Recognition of a DUF2316 family protein by a minibinder

The surface covered by the binder was made largely of loops, which brought the target's amino terminus together with an exposed phenylalanine, several aliphatic side chains and a few charged groups. The target was a DUF2316 family protein, or possibly one domain of it, from an uncultured Methanobrevibacter species. The binder, 94 residues long, faced it mainly with four β-strands and their adjoining loops.

Target sequence: MLTQQQIEKTKNELEENFKKTNLTIDGIADELKCSPEYLKRVFNLNSLRIEDPWILRNFLIDYLTQNNTEISPFTALVGNCEDYIFLDSTYINKGEIIE

Starting binder sequence: NNRKYKVSGLEVWINGNGDFILLITLEKNGKVVAVVNFKAKDKDDLTSAEFLEIVSKKGKKLSEKEKDDLIEQGKEAVEEYRDELKELIEEAEQ

Predicted starting complex, target first:
Amino acid sequence: MLTQQQIEKTKNELEENFKKTNLTIDGIADELKCSPEYLKRVFNLNSLRIEDPWILRNFLIDYLTQNNTEISPFTALVGNCEDYIFLDSTYINKGEIIE
Amino acid sequence: NNRKYKVSGLEVWINGNGDFILLITLEKNGKVVAVVNFKAKDKDDLTSAEFLEIVSKKGKKLSEKEKDDLIEQGKEAVEEYRDELKELIEEAEQ
């Protein structure tokens, strides 16, 4: 469940991890198979699917981990997506955004 | 004919635009079959909520008829439970 307070904090956590990647929005959008404009919606937690922030989160964690960079922890998008009844974990685990 | 699905859960999330995501859990024969999501902009006008997605909890692809039935019964649940959904929205806003 995302409360108003959790929304603002999660936006900041996504942005902080994004900055650590030194990637561009265009570069990440290419990897996730969506437009840069839609990816900006995902960063703002305004995506059409509630799963899309999880896809972005997983990409950032995987990228930073592969590059031996410490992750800024997520405080609302915690644990495994499979544990949430409201999330389509098969879609999330595919790692591509369908806009 | 009887309704195909029973409402077994209601939840609300707030998105980054301040809209309300209404999550309606539907079950059949004691098993959750799907969560149907709607978006509303106004907690005092939930019946105009826009369909967003179906998260299937069945192990196979939903037919178009099943999707239509789930969406329709989700819309009916939003109308029936609008007072409960409004309370959940107000809790999430705190």
């Amino acid at each position: 469940m995302l409360t108003q307070q959790q929304i603002e904090k999660t936006k900041n956590e996504l942005e902080e991890n994004f900055k650590k990647t030194n990637l561009t929005i265009d570069g990440i959008a290419d990897e996730l198979k969506c437009s840069p404009e839609y990816l900006k919606r995902v960063f703002n937690l305004n995506s059409l699917r509630i799963e899309d922030p999880w896809i972005l989160r997983n990409f950032l964690i995987d990228y930073l981990t592969q590059n031996n960079t410490e992750i800024s922890p997520f405080t609302a998008l915690v644990g495994n997506c499979e544990d949430y009844i409201f999330l389509d974990s098969t879609y999330i685990n595919k790692g591509e955004i369908i806009e | 004919n009887n309704r195909k699905y029973k409402v077994s859960g209601l939840e609300v999330w707030i998105n980054g635009n301040g809209d309300f995501i209404l999550l309606i859990t539907l079950e059949k024969n004691g098993k959750v079959v799907a969560v149907v999501n709607f978006k509303a902009k106004d907690k005092d006008d939930l019946t105009s909520a826009e369909f967003l997605e179906i998260v299937s909890k069945k192990g196979k692809k939903l037919s178009e008829k099943e999707k239509d039935d789930l969406i329709e019964q989700g819309k009916e649940a939003v109308e029936e439970y609008r007072d409960e959904l409004k309370e959940l929205i107000e809790e999430a806003e705190q």

All structures and effects described here were computed, with each modelled complex judged at its interface, and none was measured. Each variant carried one substitution in the binder and was compared with the parent sequence, meaning the best design up to that point.

The first variant, E53K, replaced a fourth-strand glutamate that formed a salt bridge with target R49 while lying near the like-charged target E51. In the computational screen, it was predicted to weaken binding greatly. The complex could no longer be modelled with confidence, probably because lysine turned the attraction to R49 into a repulsion.

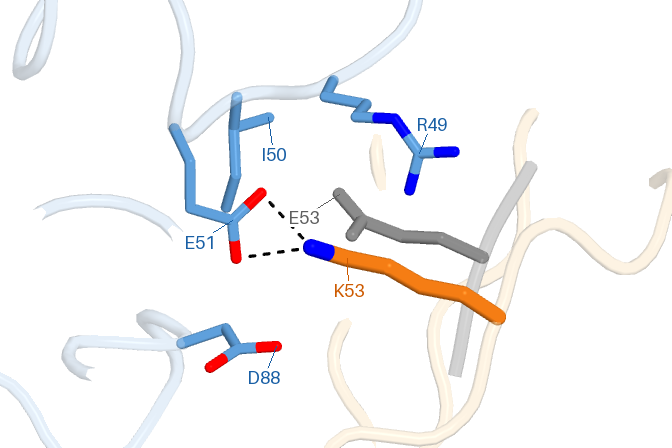
E53K beside target R49, I50, E51 and D88, with the old side chain in gray, the new one in orange and target residues in blue. In every panel, a dashed line is a polar contact in that particular model; some don't hold up in repeat predictions, and the text doesn't count them.

A92H altered a helical residue near the binder's carboxyl terminus whose backbone was hydrogen-bonded to that of target Q4. Its predicted effect on binding was detrimental. The histidine rested against target T3, and binder I14 gained contact with target I7, but the backbone bond was gone. The larger side chain may have pushed the two main chains out of alignment.

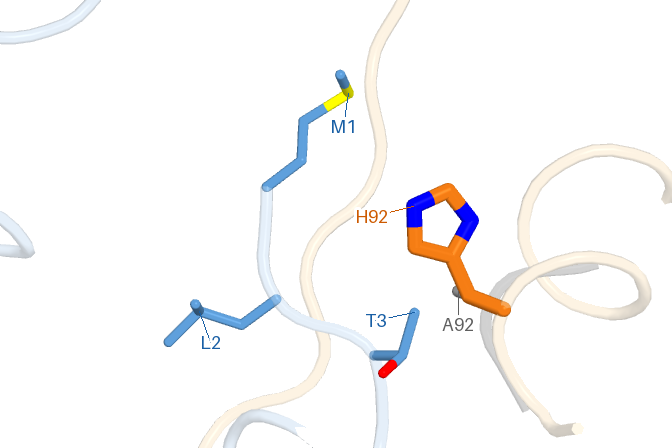
A92H with target M1, L2 and T3.

L23H changed a second-strand leucine that lay against target F86. Its modelled binding fell far short of that of the parent sequence, and no reliable binding geometry emerged. A rigid, polar imidazole was presumably a poor substitute for an aliphatic chain in covering the phenyl ring.

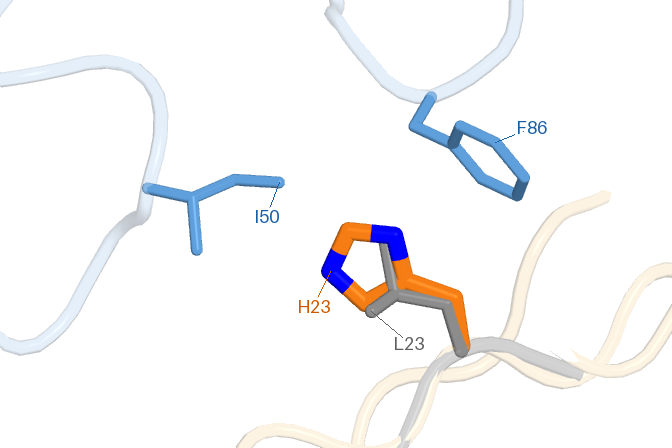
L23H, laid onto the earlier pose, with target I50 and F86.

E11V shortened a first-strand glutamate that packed against target M1 and F86. The prediction was strongly unfavorable, with the binder's position left uncertain. Although valine is more hydrophobic, it branches close to the backbone and may have lacked the reach of glutamate's methylene groups.

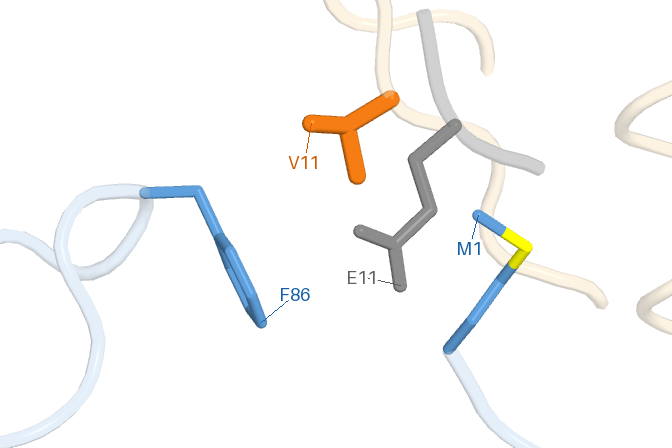
E11V with target M1 and F86.

I21T involved a second-strand isoleucine that only grazed target I50. The screen predicted weaker binding. Threonine actually made closer contact with I50, binder A92 met target T3, and the hydrogen bond to target N46 passed from binder N15 to N17. These changes did not readily explain the loss, although a hydroxyl beside a nonpolar side chain may have been costly.

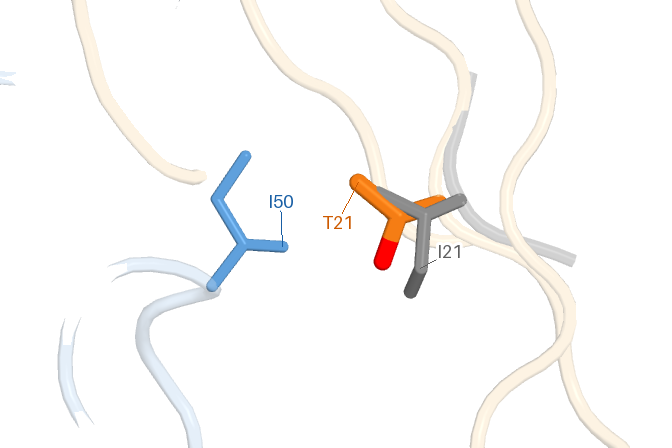
I21T with target I50.

E53Q exchanged the salt-bridge partner of target R49 for its neutral amide. The computed effect was severely detrimental, and no dependable model of the complex was obtained. Because glutamine keeps nearly the same shape, this result and that of E53K together pointed to a need for the negative charge itself.

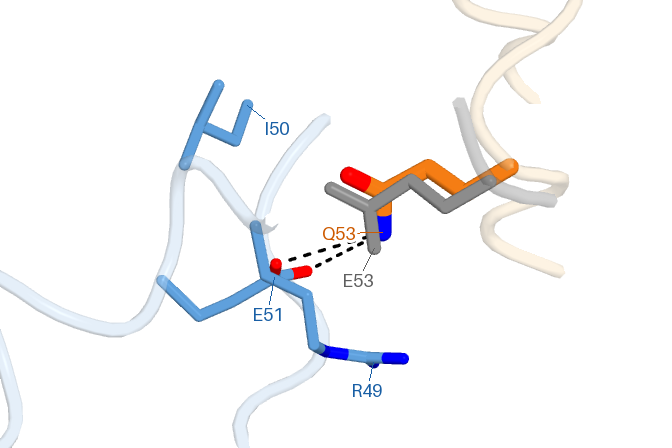
E53Q with target R49, I50 and E51.

E11A reduced the glutamate lying against target M1 and F86 to a methyl group. This variant was predicted to bind far less well than the parent sequence, and could not be placed confidently on the target. Like valine, alanine gave up both length and charge, so the two variants did not establish which mattered more.

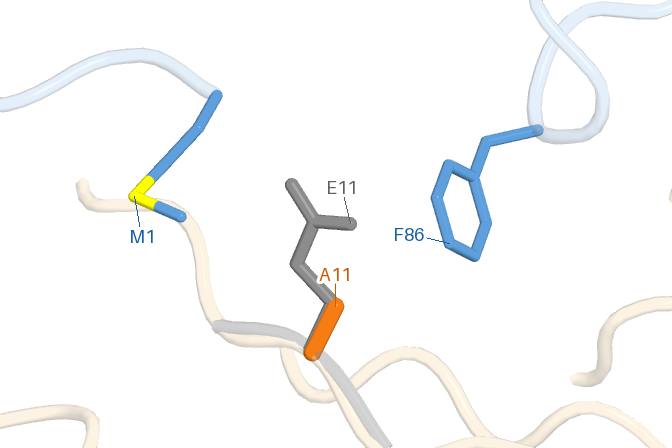
E11A, laid onto the earlier pose, with target M1 and F86.

T25L replaced a second-strand threonine in marginal contact with target F86. The prediction for binding was favorable, and the variant became the parent sequence. Leucine brushed both I85 and F86 of the target, while binder W13 gained contact with target L87. The direct contacts were light, but a larger nonpolar group plausibly sheltered this hydrophobic patch better.

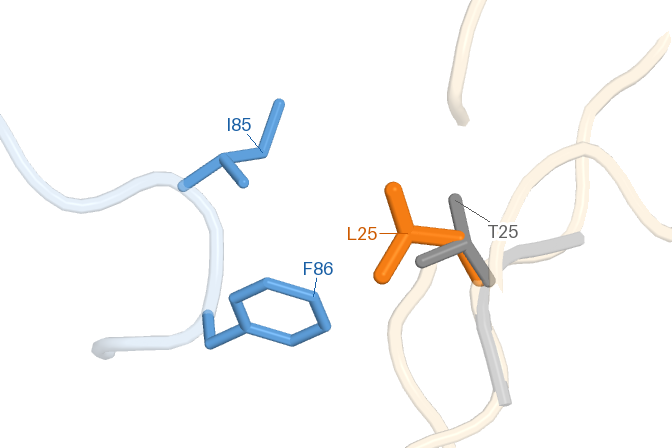
T25L with target I85 and F86.

L25K then changed that leucine at the edge of target I85 and F86. It was predicted to weaken binding sharply, and the model lost a well-defined arrangement of the two proteins. The position had accommodated a small polar threonine, so the likely difficulty was bringing a long, charged side chain against the hydrophobic patch.

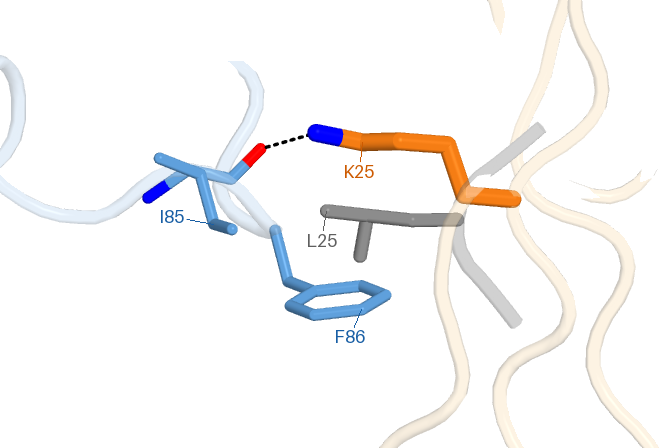
L25K with target I85 and F86.

N37R lengthened a third-strand asparagine that scarcely reached target I50. Its predicted effect was favorable, and it was carried forward with T25L. Arginine formed a salt bridge with target E51 and a hydrogen bond to the backbone of target F86, which apparently outweighed its proximity to the positive target R49. The binder also shifted: its W13 left target M1 and L87 for R49, its N15 met target L48, and its N17 bonded to target R41, while its I14 lost a backbone bond to target L2. Any of these changes could have shaped the outcome.

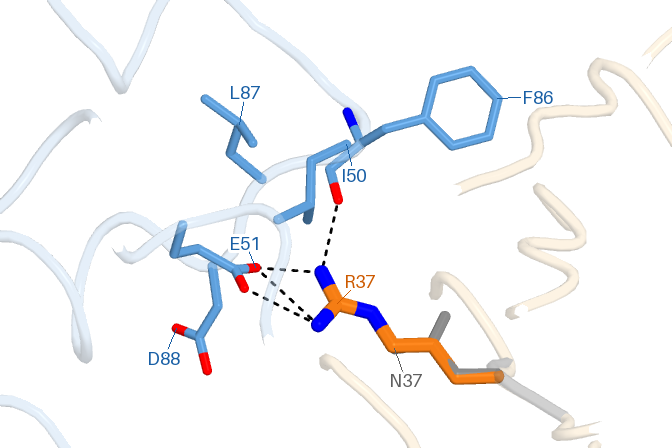
N37R, with the old binder laid onto the new pose, beside target I50, E51, F86, L87 and D88.

R37H replaced the arginine that linked target E51 and the F86 backbone. Modelled binding paralleled that of the parent sequence, and arginine was retained. Histidine gave up the salt bridge but kept the backbone bond and packed against target I50. The binder moved again, its W13 leaving target R49 for M1, L2 and F86, and the recent contacts of binder N15 and N17 disappeared. The bond to the F86 backbone, shared by arginine and histidine, therefore seemed more important than the salt bridge.

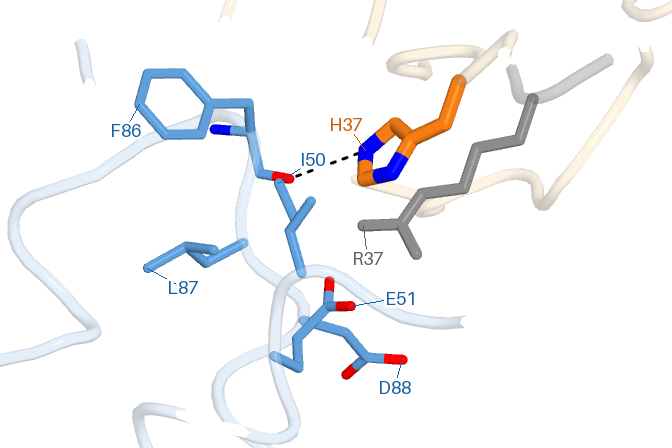
R37H with target I50, E51, F86, L87 and D88.

L10I swapped a first-strand leucine, only faintly in contact with target F86, for its isomer. The prediction showed essentially no effect, and leucine was kept. Isoleucine touched the ring just as lightly, suggesting that the branching of this peripheral side chain mattered little.

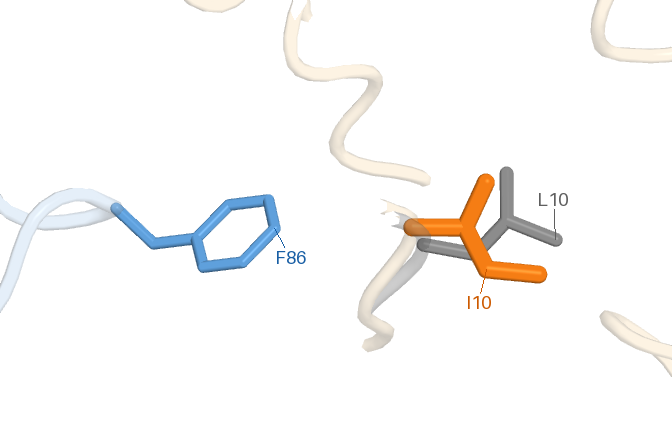
L10I with target F86.

L23M returned to the second-strand leucine resting on target F86. The screen predicted stronger binding, and the substitution joined the parent sequence. Methionine kept the contact with the ring, and the backbone of binder G16 gained a hydrogen bond to target R41. In contrast to histidine, a flexible nonpolar chain could probably mould itself to the phenyl group and let the neighboring loop settle.

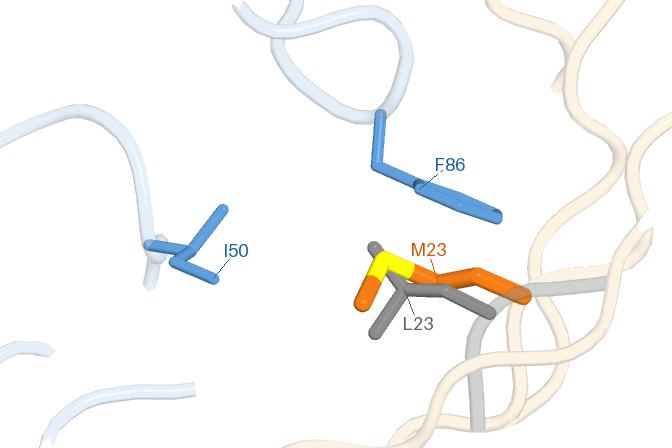
L23M with target I50 and F86.

N15V altered a first-strand asparagine that now lay against target L48. The computed effect on binding was strongly detrimental. Valine still touched L48, but binder G16 lost its hydrogen bonds to target R41 and S47. Binder W13 traded target L48 for L45 and a bond to the S47 backbone, and binder E11 bonded to the backbone of target M1. These gains evidently did not compensate, and the β-branched valine may have distorted the entry into the loop carrying G16.

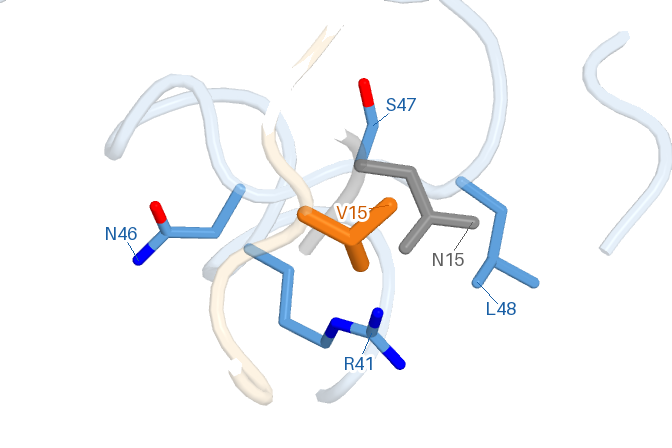
N15V with target R41, N46, S47 and L48.

V35A trimmed a third-strand valine that packed against target F86. The variant was predicted to bind much more weakly than the parent sequence. Alanine made no lasting contact with the target, and the missing methyl groups probably left a gap beside the ring.

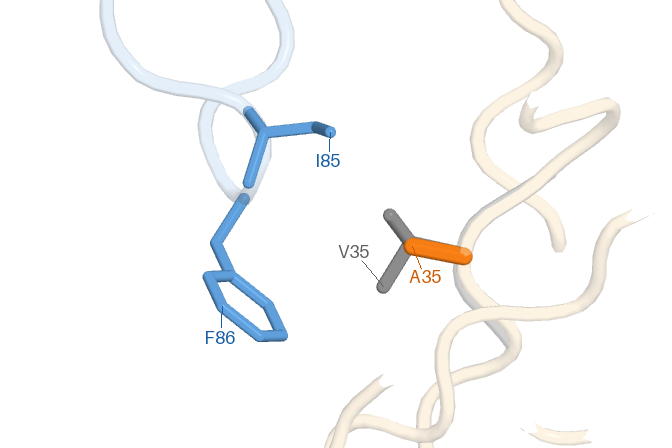
V35A with target I85 and F86.

V32A shortened another third-strand valine, this one resting on target I85. The predicted effect was about neutral, and valine was retained. Alanine only skimmed I85, and binder G16 lost its bond to target R41. Neither contact appeared essential, although the contacts did not explain why that bond was affected.

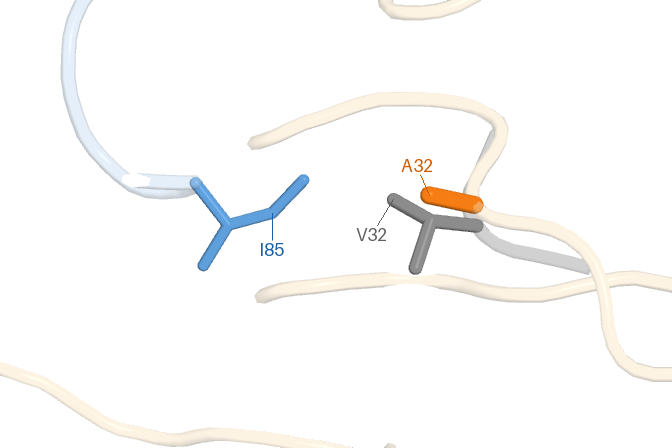
V32A with target I85.

V35L enlarged the valine lying against target F86. In the screen, binding was predicted to be roughly unchanged, and the parent sequence stood. Leucine maintained contact with the ring, while binder V32 lost its packing against target I85. Taken with V35A, this suggested that the position needed enough nonpolar bulk to reach F86 but gained nothing overall from more.

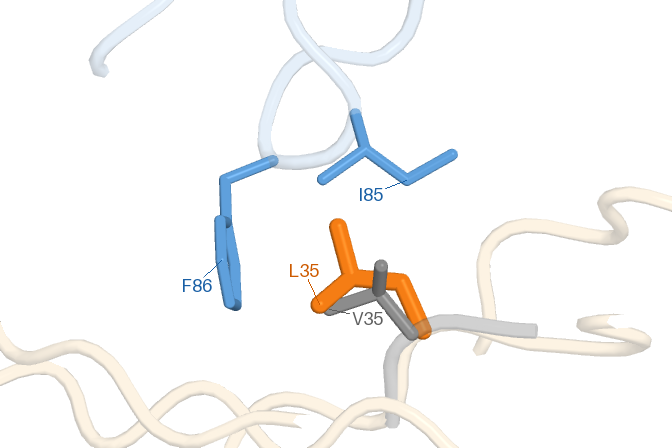
V35L with target I85 and F86.

The best design overall was L23M/T25L/N37R. It was predicted to bind far better than the starting sequence, and its interface was modelled with confidence.

Final binder sequence: NNRKYKVSGLEVWINGNGDFILMILLEKNGKVVAVVRFKAKDKDDLTSAEFLEIVSKKGKKLSEKEKDDLIEQGKEAVEEYRDELKELIEEAEQ

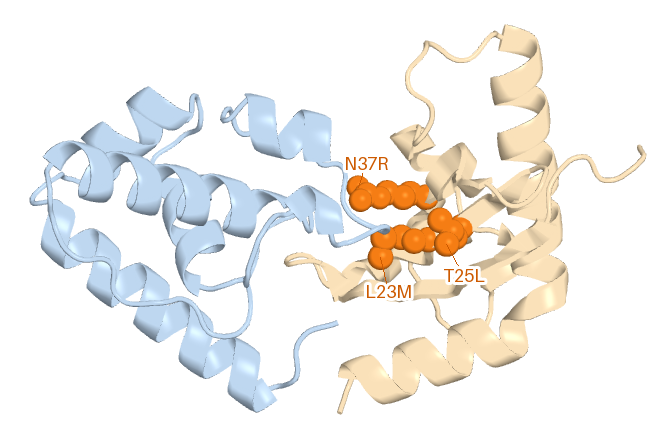
The final complex, with the target in pale blue, the binder in pale orange and the side chains differing from the start as orange spheres.

The predictions favored, above all, a close nonpolar enclosure of target F86 and its neighbor I85. On the binder, this meant methionine at position 23, leucine at 25 and valine or leucine at 35, together with the long side chain of E11 against target M1 and F86. They disfavored histidine at 23, lysine at 25, alanine at 35, and valine or alanine at 11. Binder positions 10 and 32 tolerated the conservative changes tried.

Around this center, the predictions favored a negative charge at binder position 53 opposite target R49, and arginine or histidine at 37 to hydrogen-bond to the target F86 backbone. They also favored asparagine over valine at 15, ahead of the binder loop whose G16 and N17 engaged target R41, S47 and L48. Binder W13, against target L48, R49 and I50, and binder K57, bonded to the backbone of target I85 and L87, completed much of the modelled interface but were never varied. The remaining changes to avoid were neutralizing or reversing the charge at binder position 53 and, as judged in the starting design, placing threonine at 21 or histidine at 92.